# Redesigning a minibinder against a Clostridium quinone oxidoreductase

The target was FMN-dependent NADH:quinone oxidoreductase 2 from Clostridium perfringens, and the binder was a helical miniprotein of 76 residues.

Target sequence: MSKVLYVKANIKNEGESRTFKVSDSFVEEYKKNNPEDEIITLDLYKENIDFLRVDDLGKLFGTKDEESKNNSILKYAYQFADADKYIIAAPMWNISFPAILKAYIDYVSVSGITFKYTAEGPVGLLNNKKAVHIVSRGGGYDNSPYEMGDRYLRTILGFFGIKDIETIAIDNLDVMGVNVKEKVEEGIEKAISLAKKF

Starting binder sequence: SAEIRRRALEALELVRGVLELTGDQRARDYFELIERKYRSGEIGDEEFLKQLNGIVESFPDAAQAVRERMERERRQ

The predicted pose of the binder on its target:
């Protein structure tokens, strides 16, 4: 039995989110092929995630006991480390992704949980994990220097030790003359195909 | 107590080594916060020791490397 963490970062309702139409299809197909696996859905805009302030740092670096492991910040790092697979769904915002996803990354980037420091420098602690990044974009950004959301996610996940990362991108959704439904359907077909082997 | 203060001073030396070895800016910001609270009297020796140990527990490999360095320096 694998644990799958489904991270959703979009302000729109699920019926309005083109990203979530694709990512929800991925999750539905995954469930069909892996009915015994646990899927934990984390809708970041429904969580009490905020920007870290100096007074919050004690929750990251304070005394470790059973109560502190469940504090409002560390619980996310332990949840993240406990998962075997990750599905991260967000639209492209401002060359990147919505800020709440970065705030979540700040919560889960914890020495001793997702990575550690050795005498030779940092090493990741999350081996034998895999991830998929599902992103919708208004324009075309394949291999673009102006794409920094997928690039950043691959970098930080790699810093944690997660090297098996796939991307499903639905581009050109705001280009004049584009059939949005067809683009989303193409994304869904990619998602179903990947979910069968994820 | 004198024992708690002595343990806090040992932990402080260890934390400083850990911060030097790791370069972790968030840990440094947290250390500066608890150090300021300690100097102002907002927290006492016991709480200071507790918070310093929290930092050490966040960096176990770095802490071990620093402890080994400190032991070698005491022998020589």
């Amino acid at each position: 039995m694998s644990k799958v963490l489904y991270v959703k970062a979009n302000i729109k309702n699920e019926g309005e989110s083109r990203t979530f139409k694709v990512s929800d299809s991925f999750v539905e197909e995954y469930k069909k092929n892996n009915p015994e696996d646990e899927i934990i859905t984390l809708d970041l805009y429904k969580e009490n995630i905020d920007f870290l302030r100096v007074d919050d740092l004690g929750k990251l670096f304070g005394t470790k006991d059973e109560e502190s492991k469940n504090n409002s910040i560390l619980k996310y790092a332990y949840q993240f480390a406990d998962a075997d697979k990750y599905i991260i769904a967000a639209p492209m915002w401002n060359i990147s992704f919505p800020a709440i996803l970065k705030a979540y990354i700040d919560y889960v980037s914890v020495s001793g949980i997702t990575f550690k420091y050795t005498a030779e420098g940092p090493v990741g602690l999350l081996n034998n994990k895999k991830a998929v990044h599902i992103v919708s974009r208004g324009g075309g950004y394949d291999n673009s220097p102006y794409e920094m959301g997928d690039r950043y996610l691959r970098t930080i996940l790699g810093f944690f030790g997660i090297k098996d990362i796939e991307t499903i991108a639905i581009d050109n959704l705001d280009v004049m003359g584009v059939n949005v439904k067809e683009k989303v359907e193409e994304g869904i077909e990619k998602a179903i195909s990947l979910a069968k082997k994820f | 107590s004198a024992e708690i203060r002595r343990r806090a001073l040992e932990a402080l030396e260890l934390v400083r080594g850990v911060l030097e070895l790791t370069g972790d800016q968030r840990a440094r910001d947290y250390f500066e916060l608890i150090e300021r609270k300690y100097r102002s009297g907002e927290i006492g020796d016991e709480e200071f020791l507790k918070q310093l140990n929290g930092i050490v527990e966040s960096f176990p490999d770095a802490a071990q490397a620093v402890r080994e360095r400190m032991e070698r320096e005491r022998r020589q």

The site on the target combined a helix carrying Leu57, Leu60 and Phe61, the following loop from Gly62 to Lys64, and a second stretch from Asp106 to Ala119, which included the strand residues Lys116 and Tyr117.

In the starting design, binder Arg26, Ala27, Tyr30, Ser58 and Phe59 gathered around target Phe61, while binder Thr22, Asp24 and Phe59 met target Tyr117. Every structure and outcome here was computed, and none was measured at the bench. Each variant was built from the best design so far, the incumbent, and compared with it.

## 1. Glu57Ala/Phe59Leu

The Glu57Ala/Phe59Leu variant probably ranked worse than the starting design and was set aside. Binder Phe59, in a loop, had lain against target Phe61, Ser111 and Tyr117, whereas leucine reached only Tyr117. Binder Ser58 also traded its hydrogen bond with target Ser111 for one with the Leu60 backbone. Binder position 57 only grazed the target either way, so the missing ring was the likelier cause, though the swaps were not separated here.

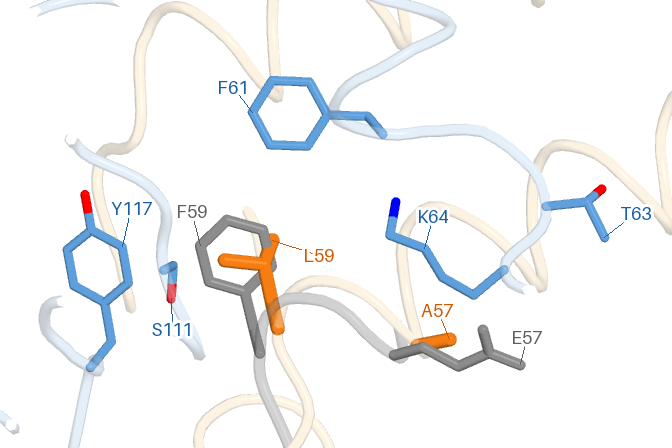
Glu57Ala/Phe59Leu near target Phe61, Thr63, Lys64, Ser111 and Tyr117, with old side chains gray, new ones orange and target residues blue. Only one of the repeated predictions is pictured each time, with dashes for its possible hydrogen bonds; a bond that most other predictions lack is treated as absent in the text.

## 2. Thr22Trp

Thr22Trp ranked worse, leaving the incumbent in place. Threonine, in the binder's first helix, had rested against target Tyr117. With tryptophan there was no reliable bound arrangement to inspect, so difficulty accommodating the large indole ring was only a possible explanation.

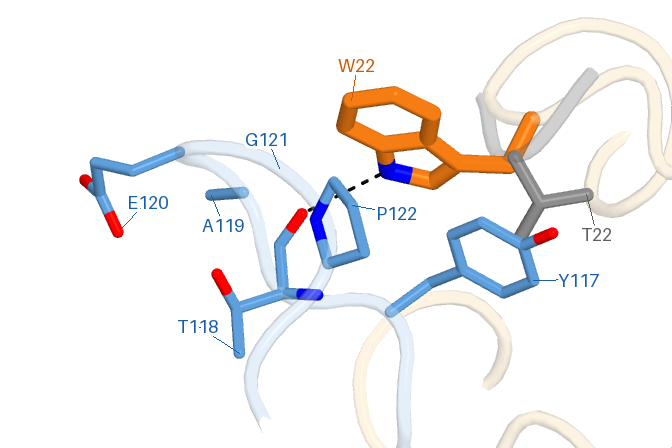
Thr22Trp beside the target stretch from Tyr117 to Pro122.

## 3. Thr22Trp/Asp24Thr

Together, Thr22Trp/Asp24Thr ranked far worse. Both original residues had touched target Tyr117, and Asp24, in a binder loop, had also hydrogen-bonded to it. Neither replacement could be placed with confidence. Because the drop exceeded that for Thr22Trp alone, losing the aspartate and its hydrogen bond plausibly added to the damage.

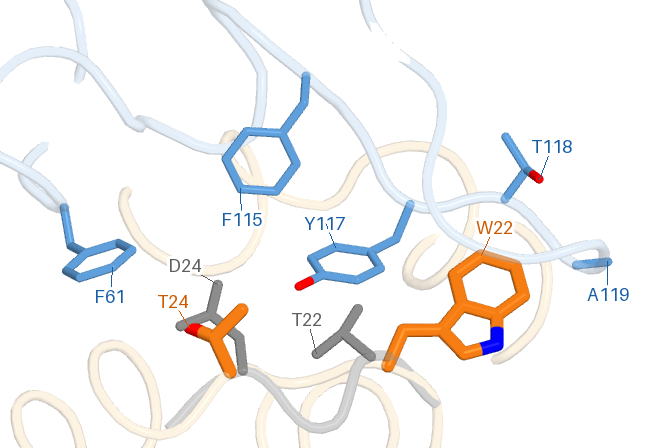
Thr22Trp/Asp24Thr with target Phe61, Phe115 and Tyr117 to Ala119.

## 4. Glu57Asp

The ranking stayed about level with Glu57Asp, which was not kept. Glutamate, in the binder's third helix, had only brushed target Thr63 and Lys64. Aspartate, with the same charge but one carbon less, made no lasting contact, and there had apparently been little to lose.

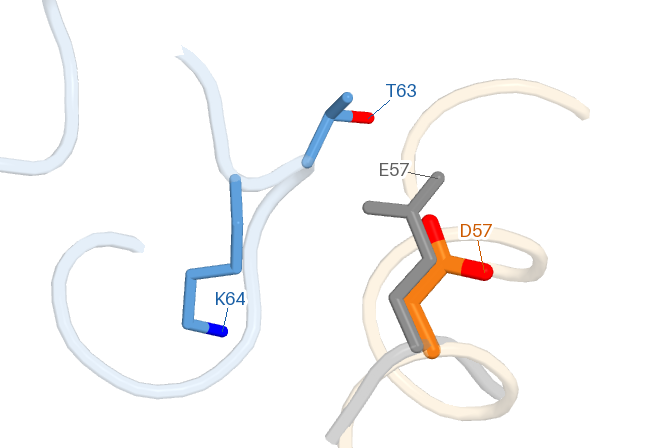
Glu57Asp near target Thr63 and Lys64.

## 5. Asp61Pro

With Asp61Pro, the design ranked worse. Aspartate, in the binder's fourth helix, had formed a salt bridge with target Lys116, while proline merely skimmed Lys116, Tyr117 and Thr118. The lost charge pair was a reasonable explanation, although proline's rigid backbone may also have mattered.

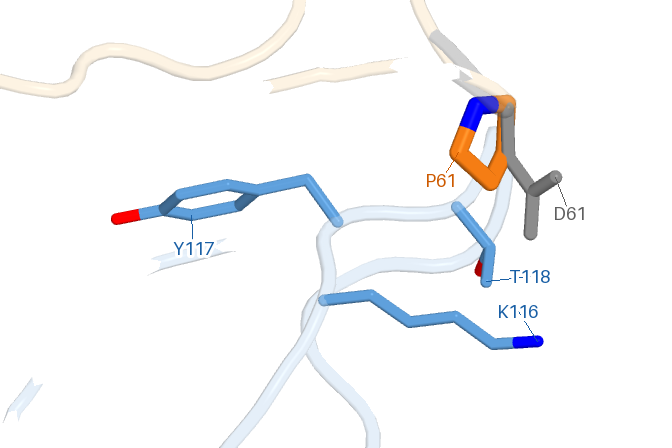
Asp61Pro facing target Lys116, Tyr117 and Thr118.

## 6. Ser58Trp

Ser58Trp ranked better and became the incumbent. Serine, in the binder's third helix, had touched target Phe61 and hydrogen-bonded to Lys64. Tryptophan spread across target Phe61, Lys64, Leu74, Val110 and Ile113, hydrogen-bonded to the backbone of Leu60 and Gly62, and kept a backbone bond to Ser111. Binder Glu57 also settled against target Lys64. The indole seemed to fill a largely hydrophobic recess that serine could not span, while the residue found polar partners along its rim.

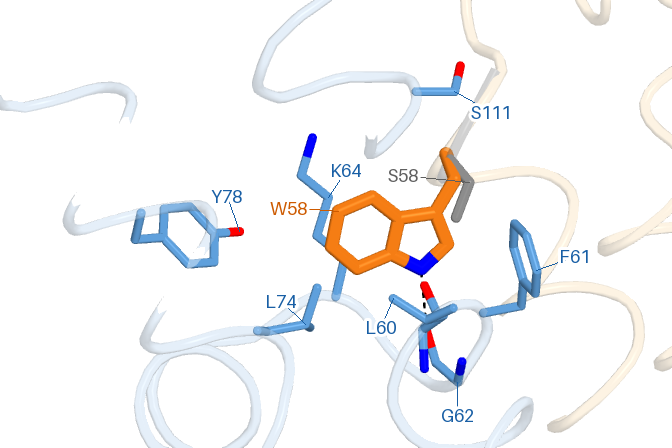
Ser58Trp among target Leu60, Phe61, Gly62, Lys64, Leu74, Tyr78 and Ser111.

## 7. Thr22Ile

Thr22Ile ranked about the same as the new incumbent and was not adopted. Isoleucine, branched like threonine but lacking its hydroxyl, still leaned on target Tyr117, suggesting that the hydroxyl was dispensable. The backbone hydrogen bond between binder Ile55 and target Phe61 disappeared without an evident net cost.

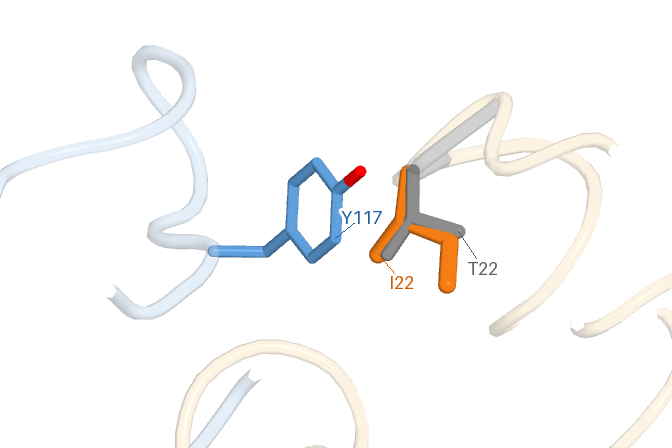
Thr22Ile next to target Tyr117.

## 8. Arg26Ile

The Arg26Ile swap ranked far worse. From the binder's second helix, arginine had lain against target Phe61 and hydrogen-bonded to the backbone of Asp106 and Ser109. The isoleucine variant yielded no trustworthy placement. A short hydrocarbon side chain has neither arginine's reach nor its hydrogen-bond donors, so the swap probably removed an anchor.

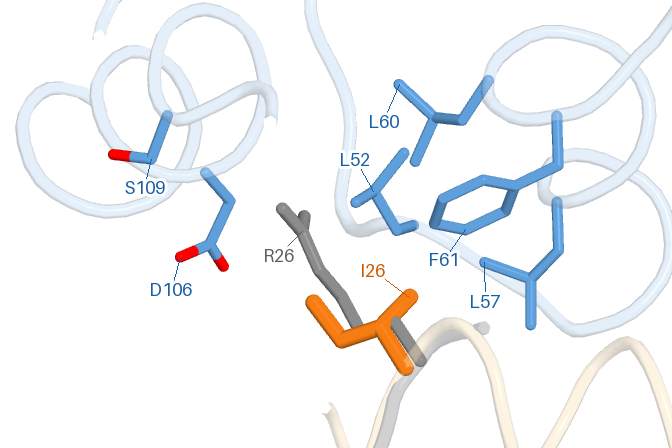
Arg26Ile with target Leu52, Leu57, Leu60, Phe61, Asp106 and Ser109.

## 9. Leu9Arg/Thr22Trp

Leu9Arg/Thr22Trp, both in the binder's first helix, ranked worse. Position 9 had no persistent target contact before or after, and tryptophan, like threonine, touched only target Tyr117. Binder Asp24 now bonded to Tyr117 through its backbone instead, and binder Asp61 gained contact with target Lys116 and Thr118. These shifts did not clearly explain the decline or assign it to either swap.

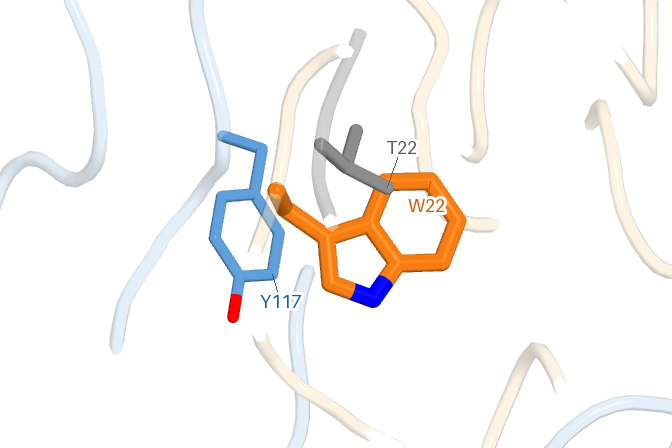
The Thr22Trp swap of this variant beside target Tyr117.

## 10. Phe59Leu

On its own, Phe59Leu ranked worse. Leucine again kept target Tyr117 but lost Phe61 and Ser111. New contacts elsewhere, including binder Ala65 against target Ala119, did not make up the difference. This supported the suspicion from the first variant: the broad phenyl ring appeared to bridge the two target aromatics in a way that leucine could not.

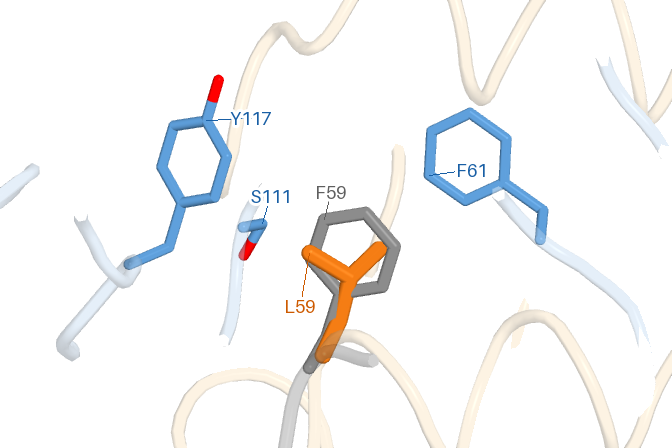
Phe59Leu with target Phe61, Ser111 and Tyr117.

## 11. Pro60Glu

Pro60Glu ranked better and was carried forward alongside Ser58Trp. Neither residue at this position, at the start of the binder's fourth helix, held a contact with the target, but neighboring Asp61 gained packing against target Lys116. The benefit may have been indirect, with the removal of proline letting the backbone present that aspartate more favorably.

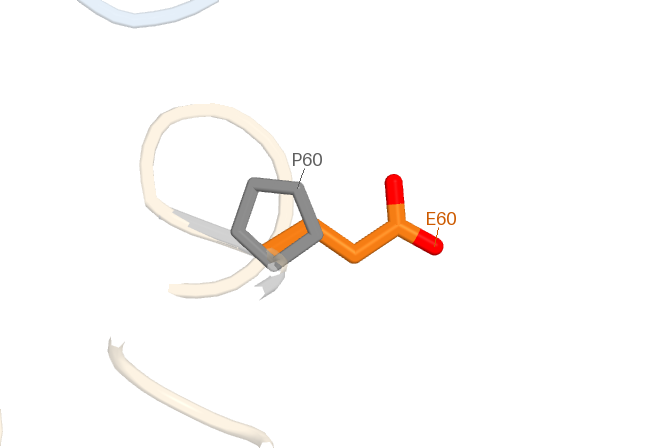
Pro60Glu, with no target residue near enough to be drawn.

## 12. Ala2Ser/Thr22Trp

Ala2Ser/Thr22Trp roughly tied with the incumbent and was not retained. Binder position 2 stayed out of the interface, while tryptophan now extended from target Tyr117 to Glu120, Gly121 and Pro122. Among other shifts, the hydrogen bonds from binder Ile55 to target Phe61 and from binder Trp58 to target Leu60 were lost. Gains and losses may have canceled.

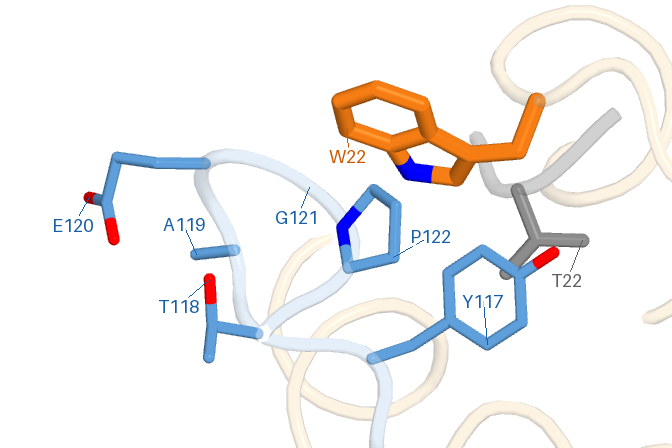
The Thr22Trp swap of this variant along target Tyr117 to Pro122.

## 13. Glu57Trp

The design ranked worse with Glu57Trp. In the incumbent, glutamate both rested against target Lys64 and hydrogen-bonded to its backbone, whereas tryptophan kept only the packing. Losing that bond, along with a negative charge near the lysine, probably outweighed anything the larger surface offered.

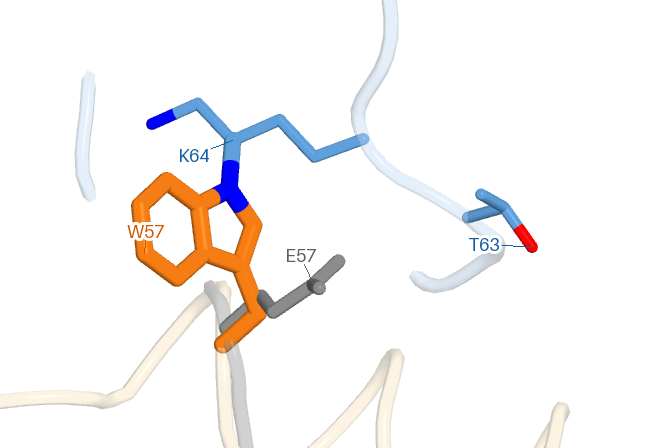
Glu57Trp beside target Thr63 and Lys64.

## 14. Leu9Arg/Thr22Trp

Repeated on the incumbent that now carried Glu60, Leu9Arg/Thr22Trp ranked about the same and was left behind. Binder Arg9 still found no steady partner on the target, but Trp22 reached target Glu120 and Gly121 as well as Tyr117. Meanwhile, binder Ile55 and Glu57 lost their hydrogen bonds to target Phe61 and Lys64. The contrast with variant 9 suggested that the effect of a swap depended on the design receiving it.

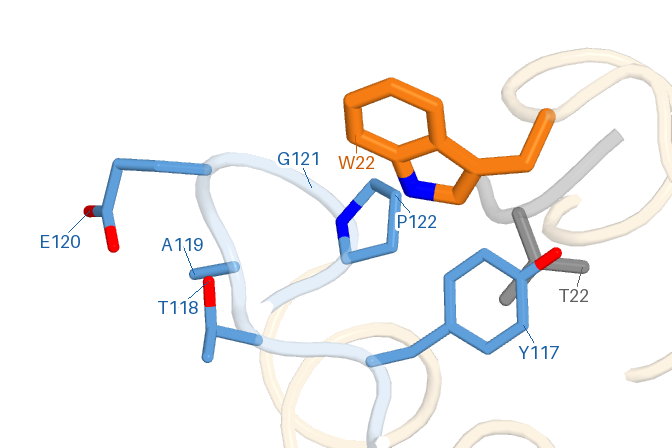
The Thr22Trp swap of this variant with target Tyr117 through Pro122.

## 15. Trp58Glu

Trp58Glu ranked far worse. Glutamate formed a salt bridge with target Lys64 and still touched Phe61, but gave up Leu74, Val110 and Ile113 and the hydrogen bonds to the Leu60 and Gly62 backbone. Binder Ile55 and Glu57 lost their hydrogen bonds to the target too. The new charge pair evidently did not compensate.

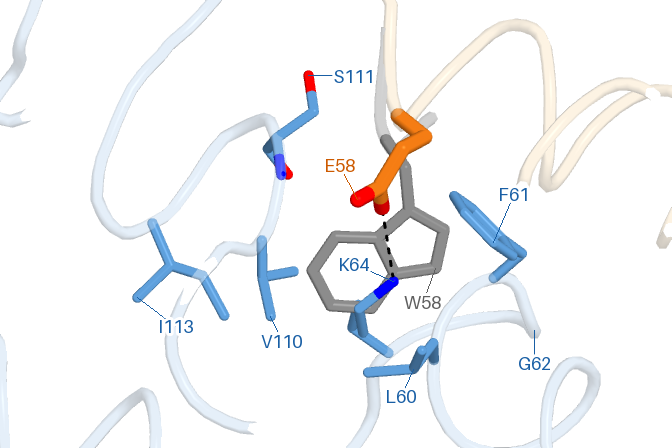
Trp58Glu among target Leu60, Phe61, Gly62, Lys64, Val110, Ser111 and Ile113.

## 16. Trp58Asp

Trp58Asp ranked about level with the incumbent, which kept its tryptophan. Like glutamate, aspartate paired with target Lys64 and lost Leu74, Val110 and Ile113. However, it touched target Gly62 and preserved a hydrogen bond to that backbone, while binder Glu57 gained one to target Thr63.

Hydrophobic bulk alone therefore could not explain binder position 58. Tryptophan and aspartate both bonded to target Gly62, and serine and glutamate did not, which suggested that a close fit to this loop mattered.

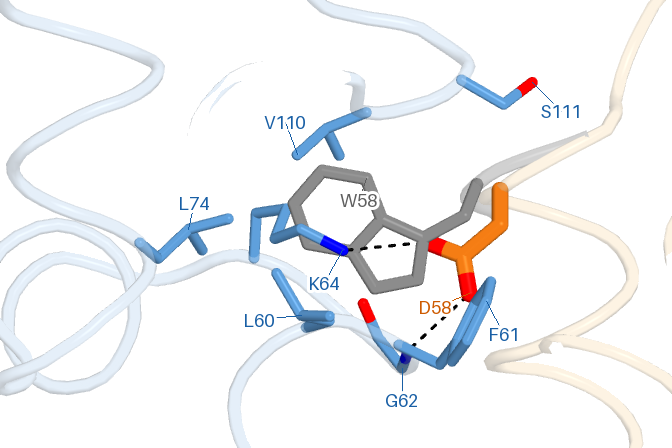
Trp58Asp among target Leu60, Phe61, Gly62, Lys64, Leu74, Val110 and Ser111.

## 17. Ala2Ser/Arg7Glu

The pair Ala2Ser/Arg7Glu ranked better and became the incumbent. Both positions lay in the binder's first helix and had no stable contact with the target before or after, so the contacts did not explain the gain. An effect on the helix or on overall charge was possible, but neither swap was tested alone.

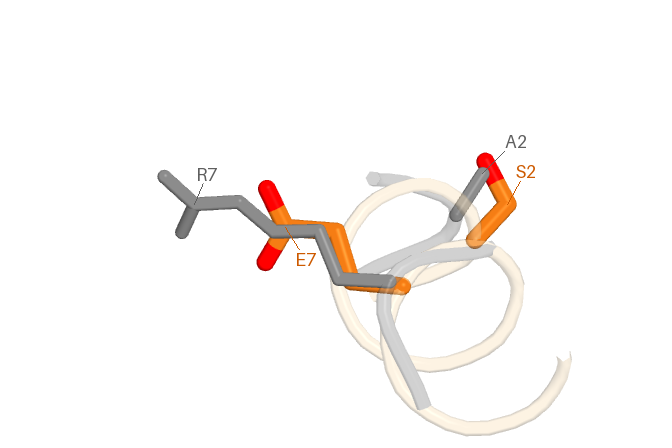
Ala2Ser/Arg7Glu, with no target residue close enough to appear.

## 18. Thr22Met

Thr22Met ranked far worse and was discarded. Methionine lay against target Tyr117 just as threonine had, leaving the size of the drop unexplained by the contacts. Bulk alone was an unlikely cause, since the larger tryptophan had been tolerated in some earlier variants.

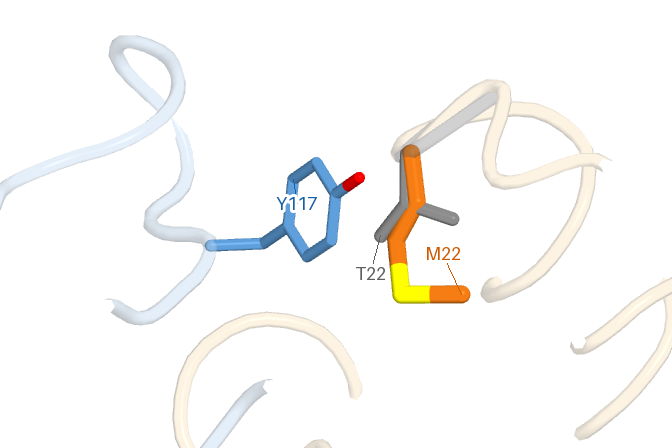
Thr22Met next to target Tyr117.

## The resulting design and what the target wants

The best design was variant 17, which carried Ala2Ser/Arg7Glu/Ser58Trp/Pro60Glu. It ranked far better than the start, and its interface was predicted with moderate confidence.

Final binder sequence: SSEIRREALEALELVRGVLELTGDQRARDYFELIERKYRSGEIGDEEFLKQLNGIVEWFEDAAQAVRERMERERRQ

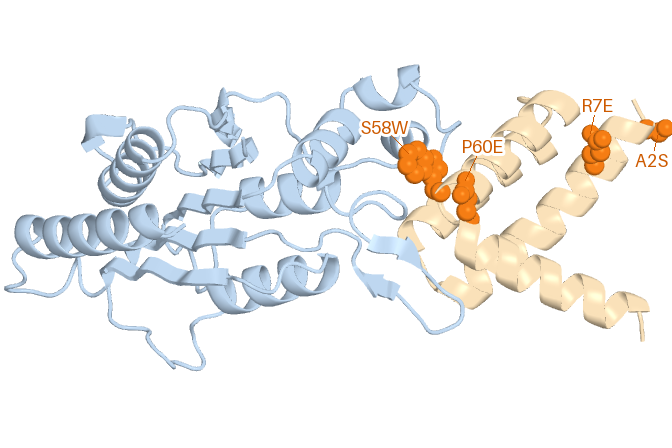
The whole final complex, with the target pale blue, the binder pale orange and side chains that differ from the start as orange spheres.

The predictions favored a binder that surrounded target Phe61 and Tyr117 and hydrogen-bonded to the nearby backbone. On the binder, that meant arginine at 26 to reach target Asp106 and Ser109, and phenylalanine at 59 to span both aromatics. At 58 they favored a residue able to bond to target Gly62: tryptophan, with its broad packing, or aspartate, with a salt bridge to Lys64. Binder Ala27, Tyr30 and Ile55 also met target Phe61 but were never varied.

Acidic binder residues suited the surrounding positions, with Asp24 facing target Tyr117, Glu57 facing Lys64 and Asp61 facing Lys116. Threonine sufficed at binder position 22, where isoleucine was neutral and no tryptophan variant improved on its incumbent. Positions without target contacts also deserved attention, since three of the four retained swaps lay there.

The predictions argued against giving the binder methionine at 22, isoleucine at 26, tryptophan at 57, glutamate at 58, leucine at 59 or proline at 61.